Substitutions in a nanobody designed against a Clostridiaceae nucleotidyltransferase

The target is a nucleotidyltransferase family protein from Clostridiaceae.

Target sequence: MQLINQLKEKRNEIHRIAKLYGVVKLCLFGSVVREEDNENSDVDFLVEFEEGRTLFDLIRLKQDLESLLNKPVDVVTEKSLHPLLREKIEIEAVQI

Starting nanobody, numbered sequentially along the chain: EVQLVESGGGLVQAGGSLRLSCVASGIGANLNNMAWYRQPPGNERDWVATIYKEIPVYADSVKGRFTVSRDNAKNTLYLQMNSLEPEDTATYYCWDPYRQIWGQGTLVTVSS

Backbone model:
């Protein structure tokens, strides 16, 4: 089963974890969305947090998603991306 | 905590090449989203290049001459600088936008 389909099967748990840390928008991007992933690939999430959330929330979200998925996870906000990178990533991003 | 240490700077003649390194250390260090900035003498710090995983973007002034890359096994970010010009003279810094930390910088001097 492809990784993208495994993620869709776990959608409810992914959203439950995301809501704990104040995520209001959750997208996948990167090699998983392009179906170019391999056994060493991270799962890349582009997230938007509600106001008042901190780096602590992002770290905890990353850790809990890694525990759920048994894979490395990278959690990225629009604010942490250079505008040129943000444009490239938003073209491929898929809301989950 | 994560620390960033740059190296590889020095004096080079115009047209020459240098490779800068930025070593990240500390528990939880990763280099997935990293940038290079430079500060010319007496001037503000300017963005040079950013890399997210395999996707690099460059300032127009360095496009085609500089290449950013990384080696995750060594926790090292690189900046390969070719066809150097005197205006490239600056202290070069690596930047982690996620943790909002700077390295201490490495000086590059390009002579005519």
């Amino acid at each position: 089963m492809q990784l993208i389909n495994q993620l869709k099967e776990k959608r409810n748990e992914i959203h439950r974890i995301a809501k704990l840390y104040g995520v209001v928008k959750l997208c996948l991007f990167g090699s998983v969305v392009r179906e170019e992933d391999n056994e060493n690939s991270d799962v890349d999430f582009l997230v938007e947090f509600e106001e008042g959330r901190t780096l602590f929330d992002l770290i905890r979200l990353k850790q809990d998603l890694e525990s759920l998925l048994n894979k490395p996870v990278d959690v990225v906000t629009e604010k942490s991306l250079h505008p040129l990178l943000r444009e490239k990533i938003e073209i491929e991003a898929v809301q989950i | 905590e994560v620390q960033l240490v740059e190296s590889g700077g020095g004096l080079v003649q115009a047209g020459g090449s240098l490779r800068l390194s930025c070593v990240a250390s500390g528990i939880g260090a990763n280099l997935n989203n990293m940038a290079w900035y430079r500060q010319p003498p007496g001037n503000e710090r300017d963005w040079v290049a950013t890399i997210y995983k395999e996707i690099p973007v460059y300032a127009d002034s360095v496009k085609g001459r500089f290449t950013v890359s990384r080696d995750n096994a060594k926790n090292t970010l690189y900046l390969q600088m070719n066809s150097l010009e005197p205006e490239d003279t600056a202290t070069y810094y690596c930047w982690d936008p996620y943790r909002q930390i700077w390295g201490q910088g490495t000086l590059v001097t390009v002579s005519s």

All structures and binding effects described here are predictions, and none has been measured.

Round 1 tests N33V in the binder's CDR1, where Asn33 hydrogen bonds to the backbone of target Ser80. The substitution is predicted to be deleterious, and the starting design stays. The variant cannot be placed reliably on the target. Valine has no polar side-chain group, so in this background the lost hydrogen bond may go uncompensated.

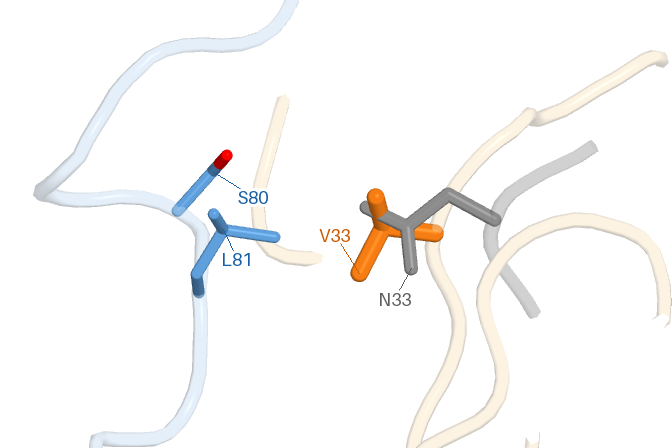
N33V beside target Ser80 and Leu81, with the old side chain gray, the new one orange and target residues blue. Each close-up shows one of several predicted models, with close polar atoms joined by dashes; the text goes by what most predictions agree on, which may be fewer bonds.

Round 2 makes Y52R/V57Y in CDR2. Binder Tyr52 lies against target Phe29, Asp74, Val76, Leu85 and Ile89 and hydrogen bonds to Asp44 and Asp74, while binder Val57 touches target Leu84 and Leu85. Predicted binding is reduced, and the new contacts are uncertain. Arginine may be a poor replacement for a ring on this partly nonpolar surface, or tyrosine may be too large at 57.

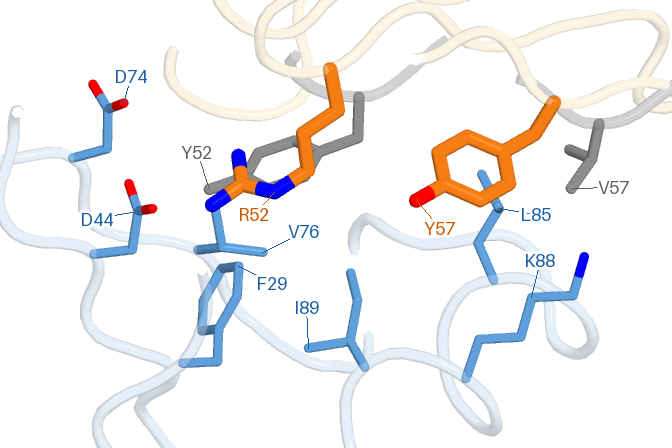
Y52R/V57Y with target residues including Phe29, Asp44, Asp74 and Leu85.

Round 3 changes the same binder valine alone, putting V57F beside target Leu84 and Leu85. This is predicted to be deleterious, and no dependable complex emerges. Since phenylalanine is also hydrophobic, its size or shape is the likelier problem.

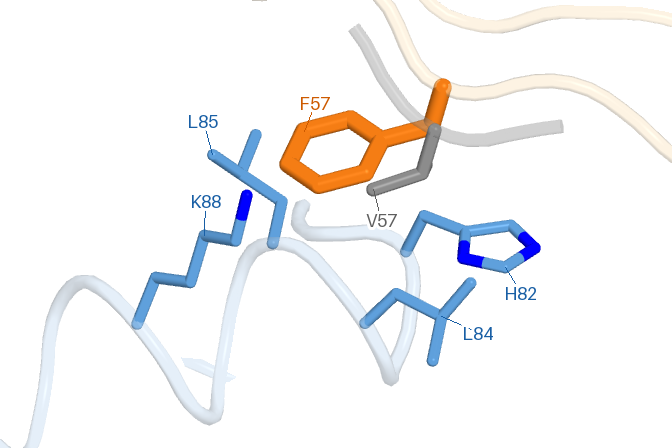
V57F near target His82, Leu84, Leu85 and Lys88.

In round 4, V57A/Y98R shortens that valine and replaces the binder's CDR3 Tyr98, which rests on target Leu55 and Leu58. The pair reduces predicted binding and leaves the binding geometry unresolved. Alanine may fall short of target Leu84 and Leu85, and arginine brings a charge to a leucine surface, so either could be responsible.

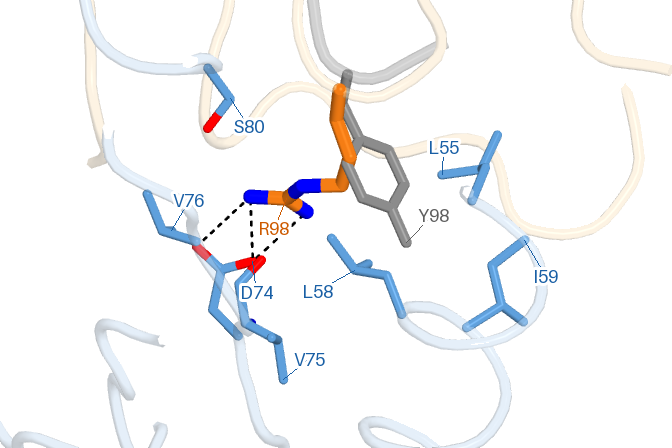
Y98R with surrounding target residues including Leu55, Leu58 and Ile59.

Round 5 tries P97K in CDR3, where binder Pro97 only grazes target Ser80. Predicted binding is reduced. There is no trustworthy placement for the variant, and so slight an original contact explains little. A long, charged side chain may fit poorly here, or the loop may change shape.

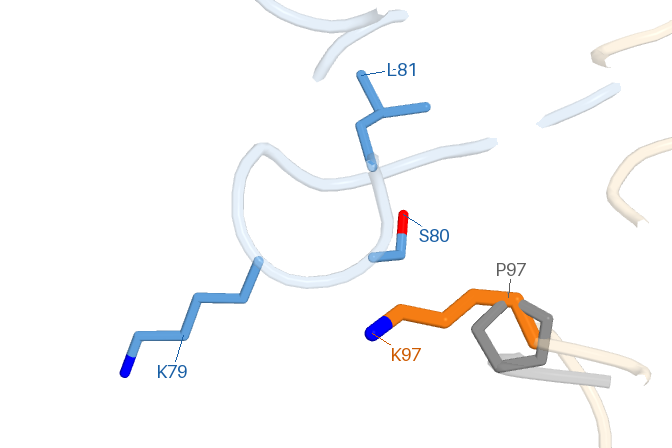
P97K beside target Lys79, Ser80 and Leu81.

Round 6 tests K53R/Y98R. Binder Lys53 forms salt bridges with target Asp42 and Asp44 and touches Asp74, while binder Tyr98 covers target Leu55 and Leu58. The combination is predicted to be deleterious, with no clear binding mode. Arginine preserves the charge at 53, which casts suspicion on Y98R, shared with round 4, but neither substitution is tested alone.

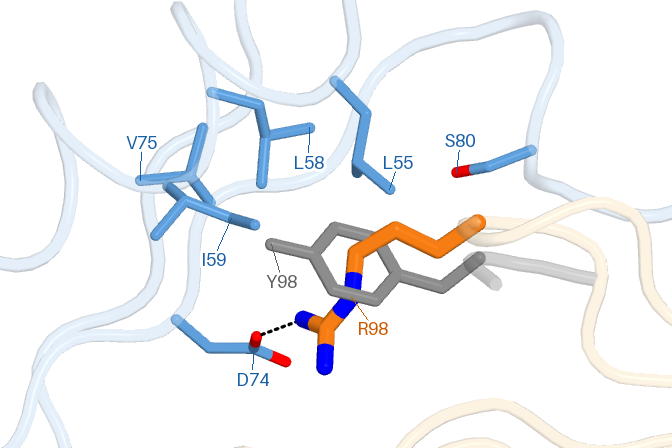
Y98R with target residues including Leu55, Leu58 and Asp74.

Round 7 introduces N32G in CDR1, removing a binder side chain at the fringe of target Asp42 and Asp74. Predicted binding is reduced, so the starting sequence remains the best design so far. The modelled complex is too uncertain to show why, although glycine could make the loop more flexible.

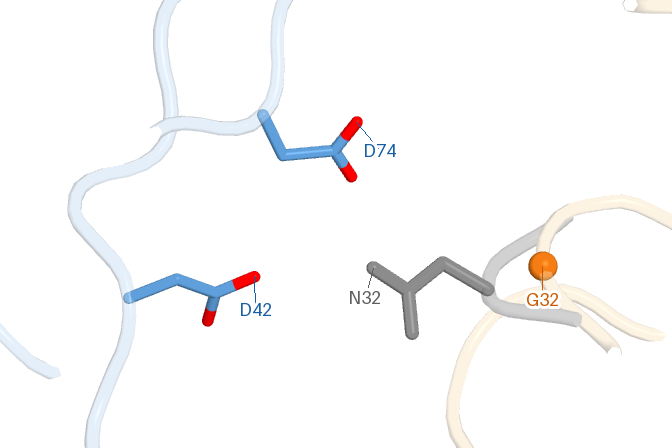
N32G near target Asp42 and Asp74.

Round 8 makes I55M/Y98M. Binder Ile55, in CDR2, contacts target Leu85, and binder Tyr98 contacts target Leu55 and Leu58. The pair is predicted to be beneficial, and both substitutions are carried forward. Met55 now reaches target Ile89, while Met98 lies against target Leu58 and Ser80. Target Asp74 also changes partners, giving up binder Tyr52 for a hydrogen bond with binder Asn32 and a salt bridge with binder Lys53. Flexible, nonpolar methionines may let the loops settle more comfortably, though the gain cannot be assigned to either one.

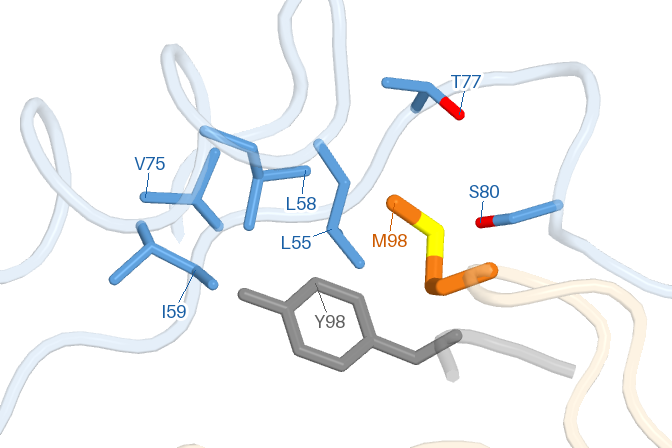
Y98M with target residues including Leu55, Leu58 and Ser80.

Round 9 applies N32K/Y52R to this new background. Binder Asn32 hydrogen bonds to target Asp74, and binder Tyr52 sits against target Phe29, Val76 and Leu85 while hydrogen bonding to Asp44. Predicted binding is greatly reduced, and no reliable contacts can be read. Positive charge near the target's aspartates apparently does not make up for losing the ring and the existing hydrogen bonds.

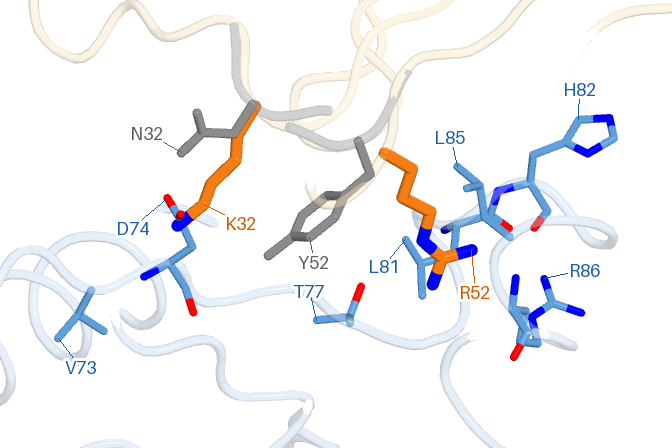
N32K/Y52R laid onto the earlier design's pose, with target residues including Asp74, Leu81 and Leu85.

Round 10 tries N33T/Y52D, replacing the same tyrosine along with binder Asn33, which now hydrogen bonds to both the backbone and side chain of target Ser80. The result is predicted to be strongly deleterious. The variant has no well-defined position, but an aspartate at 52 would remove the aromatic packing and could be repelled by target Asp44 and Asp74. Threonine's share in the loss is unknown.

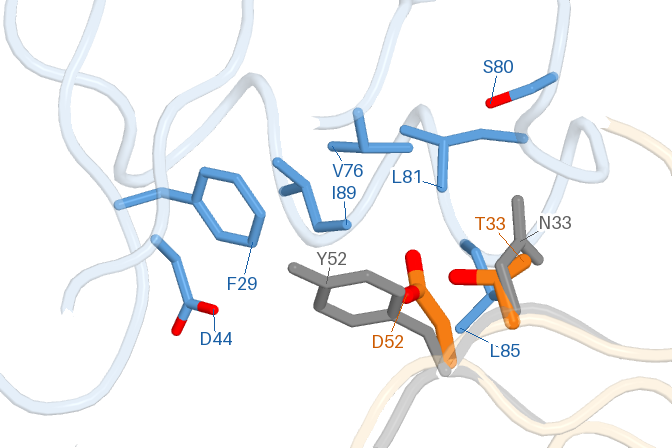
N33T/Y52D overlaid on the earlier design's pose, near target Phe29, Asp44, Val76 and Ser80.

In round 11, M55I/P97V restores the binder's original isoleucine where Met55 touches target Ile89, and replaces binder Pro97, now resting on target Ser80. Predicted binding is sharply reduced, with no credible arrangement of the complex. Isoleucine may lack methionine's reach, or a branched valine may disturb CDR3, and the two effects cannot be separated.

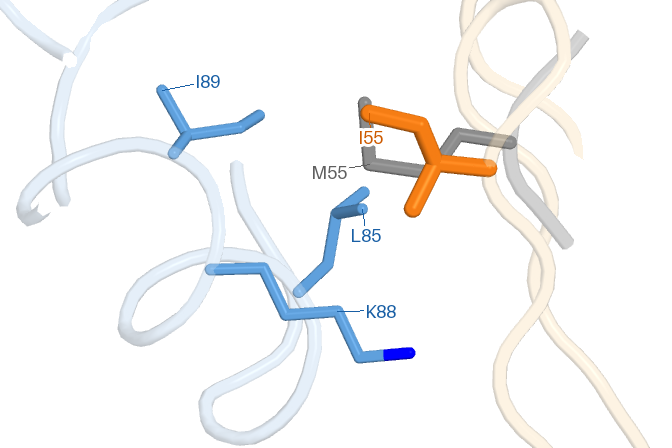
M55I beside target Leu85, Lys88 and Ile89.

Round 12 returns to N33V, now with both methionines present, removing the binder's hydrogen bonds from this side chain to target Ser80. Predicted binding is greatly improved, and this becomes the best design so far. Val33 packs against target Leu81. Binder Asn32 shifts its hydrogen bond from target Asp74 to the backbone of Val75, binder Tyr52 gains packing with target Asp44, and binder Val57 reaches target Lys88. Meanwhile, target Leu85 loses its packing with binder Thr50 and Tyr52.

The same substitution is predicted to be deleterious in round 1, and the backgrounds differ only by I55M/Y98M. Those changes probably seat the loops so that a small hydrophobic contact at 33 is worth more than the polar ones it replaces.

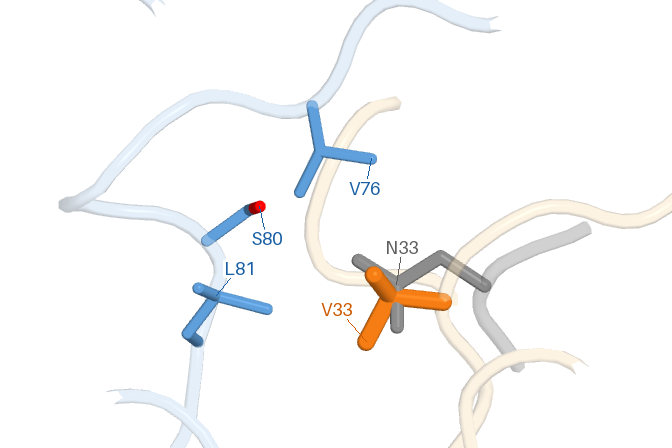
N33V with target Val76, Ser80 and Leu81.

Round 13 tests Y52G/P97I. Binder Tyr52 contacts target Phe29, Asp44 and Val76, keeping its hydrogen bond to Asp44, and binder Pro97 contacts target Ser80. Together the substitutions are predicted to be strongly deleterious, and the interface is left undefined. Glycine would presumably leave a cavity where the ring sits, while isoleucine may crowd position 97.

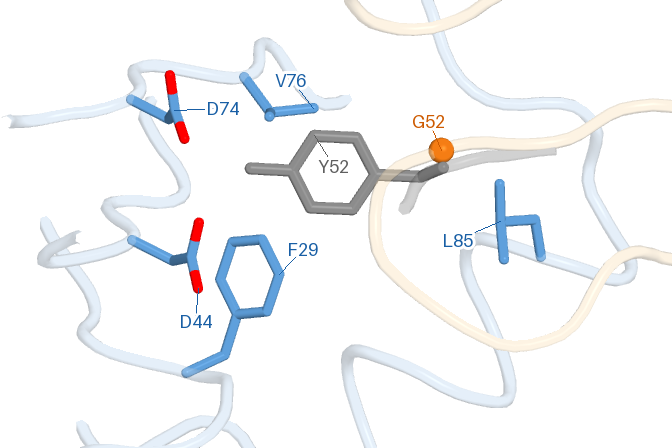
Y52G laid onto the earlier design's pose, with target Phe29, Asp44, Asp74, Val76 and Leu85.

Round 14 makes V33W/P97Q, at binder positions that touch target Leu81 and Ser80, respectively. Predicted binding is reduced by a wide margin. No convincing complex is obtained, but both substitutions add bulk against the same short stretch of target, so crowding is a reasonable guess.

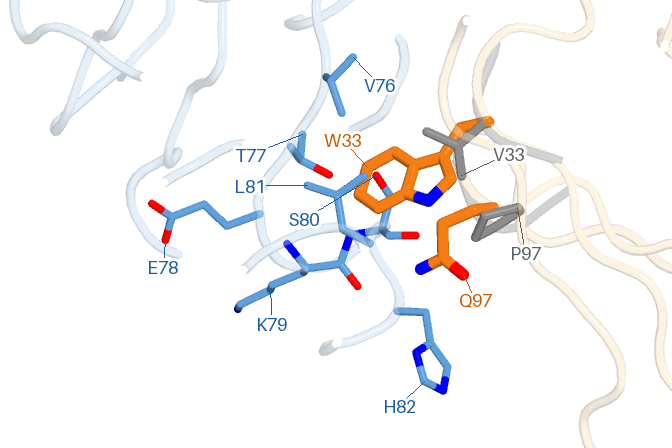
V33W/P97Q overlaid on the earlier design's pose, along target residues Val76 to His82.

Round 15 replaces two binder prolines through P56A/P97G. Pro56, in CDR2, only brushes target Lys88, while Pro97 sits against target Ser80. The pair is predicted to be beneficial and is kept. Ala56 remains marginal, and Gly97 makes little contact with target Ser80. Around them, binder Val33 gains target Val76 and Ser80, and binder Trp95 meets that serine as binder Met98 leaves it. Removing the side chain at 97 may let its neighbours close in, although Ala56 could also contribute through the CDR2 backbone.

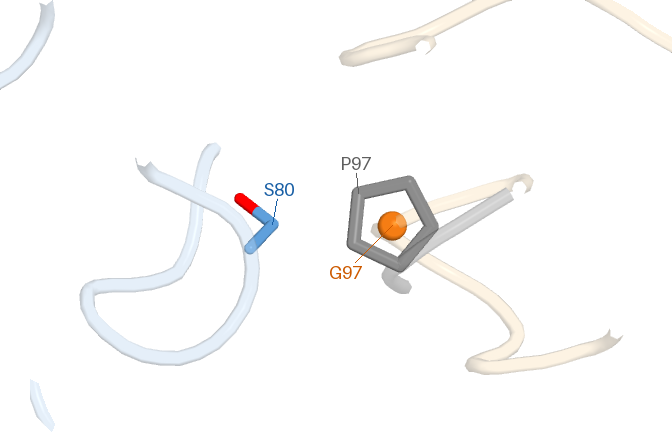
P97G beside target Ser80.

Round 16 tries I51T in CDR2, where binder Ile51 has only a glancing contact with target Leu85. Predicted binding is essentially unchanged, and the substitution is not kept. Thr51 is just as peripheral, which probably explains the tolerance. A new contact between binder Gln100 and target Lys79 brings no evident advantage.

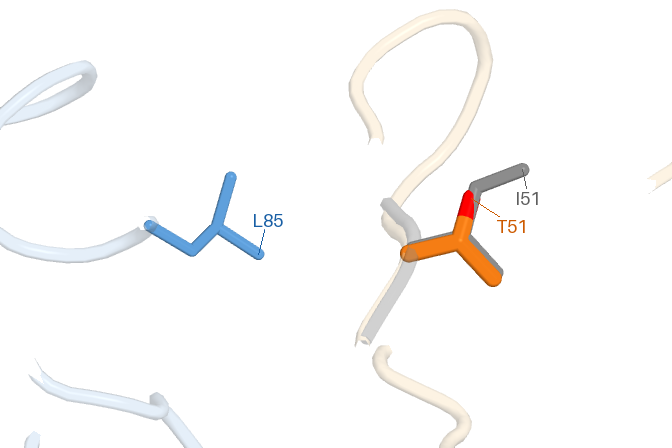
I51T near target Leu85.

Round 17 tests T50S/Y52F. Binder Thr50 now scarcely reaches target His82 and Leu85, while binder Tyr52 packs against target Phe29, Asp44 and Val76 and hydrogen bonds to Asp44. The pair is predicted to be neutral, so the best design so far stands. Ser50 stays marginal, and binder Gln100 again meets target Lys79. Phe52 loses the hydrogen bond but keeps the ring's packing and adds target Asp74, suggesting that the ring matters more than its hydroxyl.

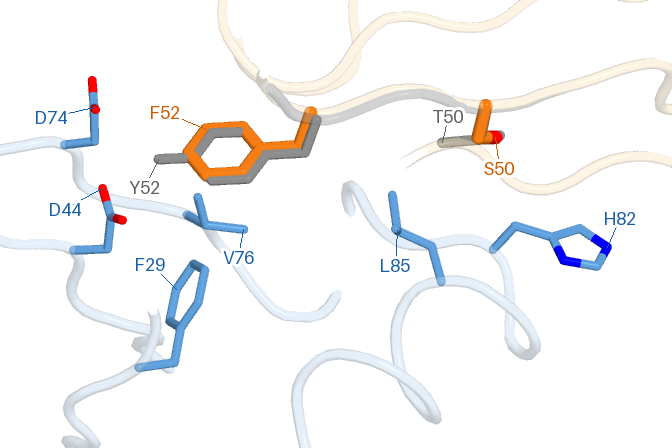
T50S/Y52F with target Phe29, Asp44, Asp74, Val76, His82 and Leu85.

The best design overall comes from round 15 and carries N33V/I55M/P56A/P97G/Y98M. Its predicted binding is greatly improved over the start, and its interface is modelled with confidence.

Final sequence: EVQLVESGGGLVQAGGSLRLSCVASGIGANLNVMAWYRQPPGNERDWVATIYKEMAVYADSVKGRFTVSRDNAKNTLYLQMNSLEPEDTATYYCWDGMRQIWGQGTLVTVSS

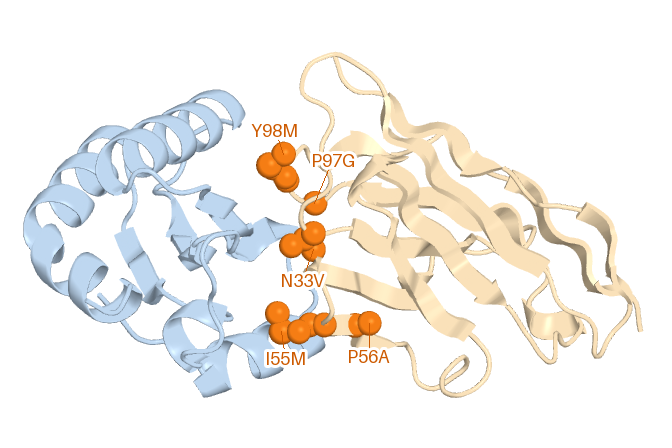
The final complex, with the target pale blue, the binder pale orange and side chains that differ from the start as orange spheres.

Against this target, the predictions favor closely fitted nonpolar side chains beside a well-placed positive charge. In the binder's CDR2, that means an aromatic ring at 52 against target Phe29 and Val76, and lysine at 53 pairing with target Asp42, Asp44 and Asp74. Binder Met55, Val57 and framework Trp47 together cover target His82, Leu84, Leu85, Lys88 and Ile89. In CDR1, the predictions favor Asn32, which bonds to the backbone of target Val75, and a compact valine at 33 against target Val76, Ser80 and Leu81. In CDR3, they favor Met98 on target Leu58 and glycine at 97, each tested only with a partner substitution, while binder Trp95 and Arg99 rest on target Ser80 and Leu55, respectively.

The predictions disfavor glycine at binder position 32, phenylalanine at 57 and lysine at 97. Less directly, paired substitutions argue against losing the ring at 52, tryptophan at 33, other bulky residues at 97 and arginine at 98. These preferences depend on context: valine at 33 improves predicted binding only once the methionines are in place, so a rejected substitution can deserve another try after the interface shifts.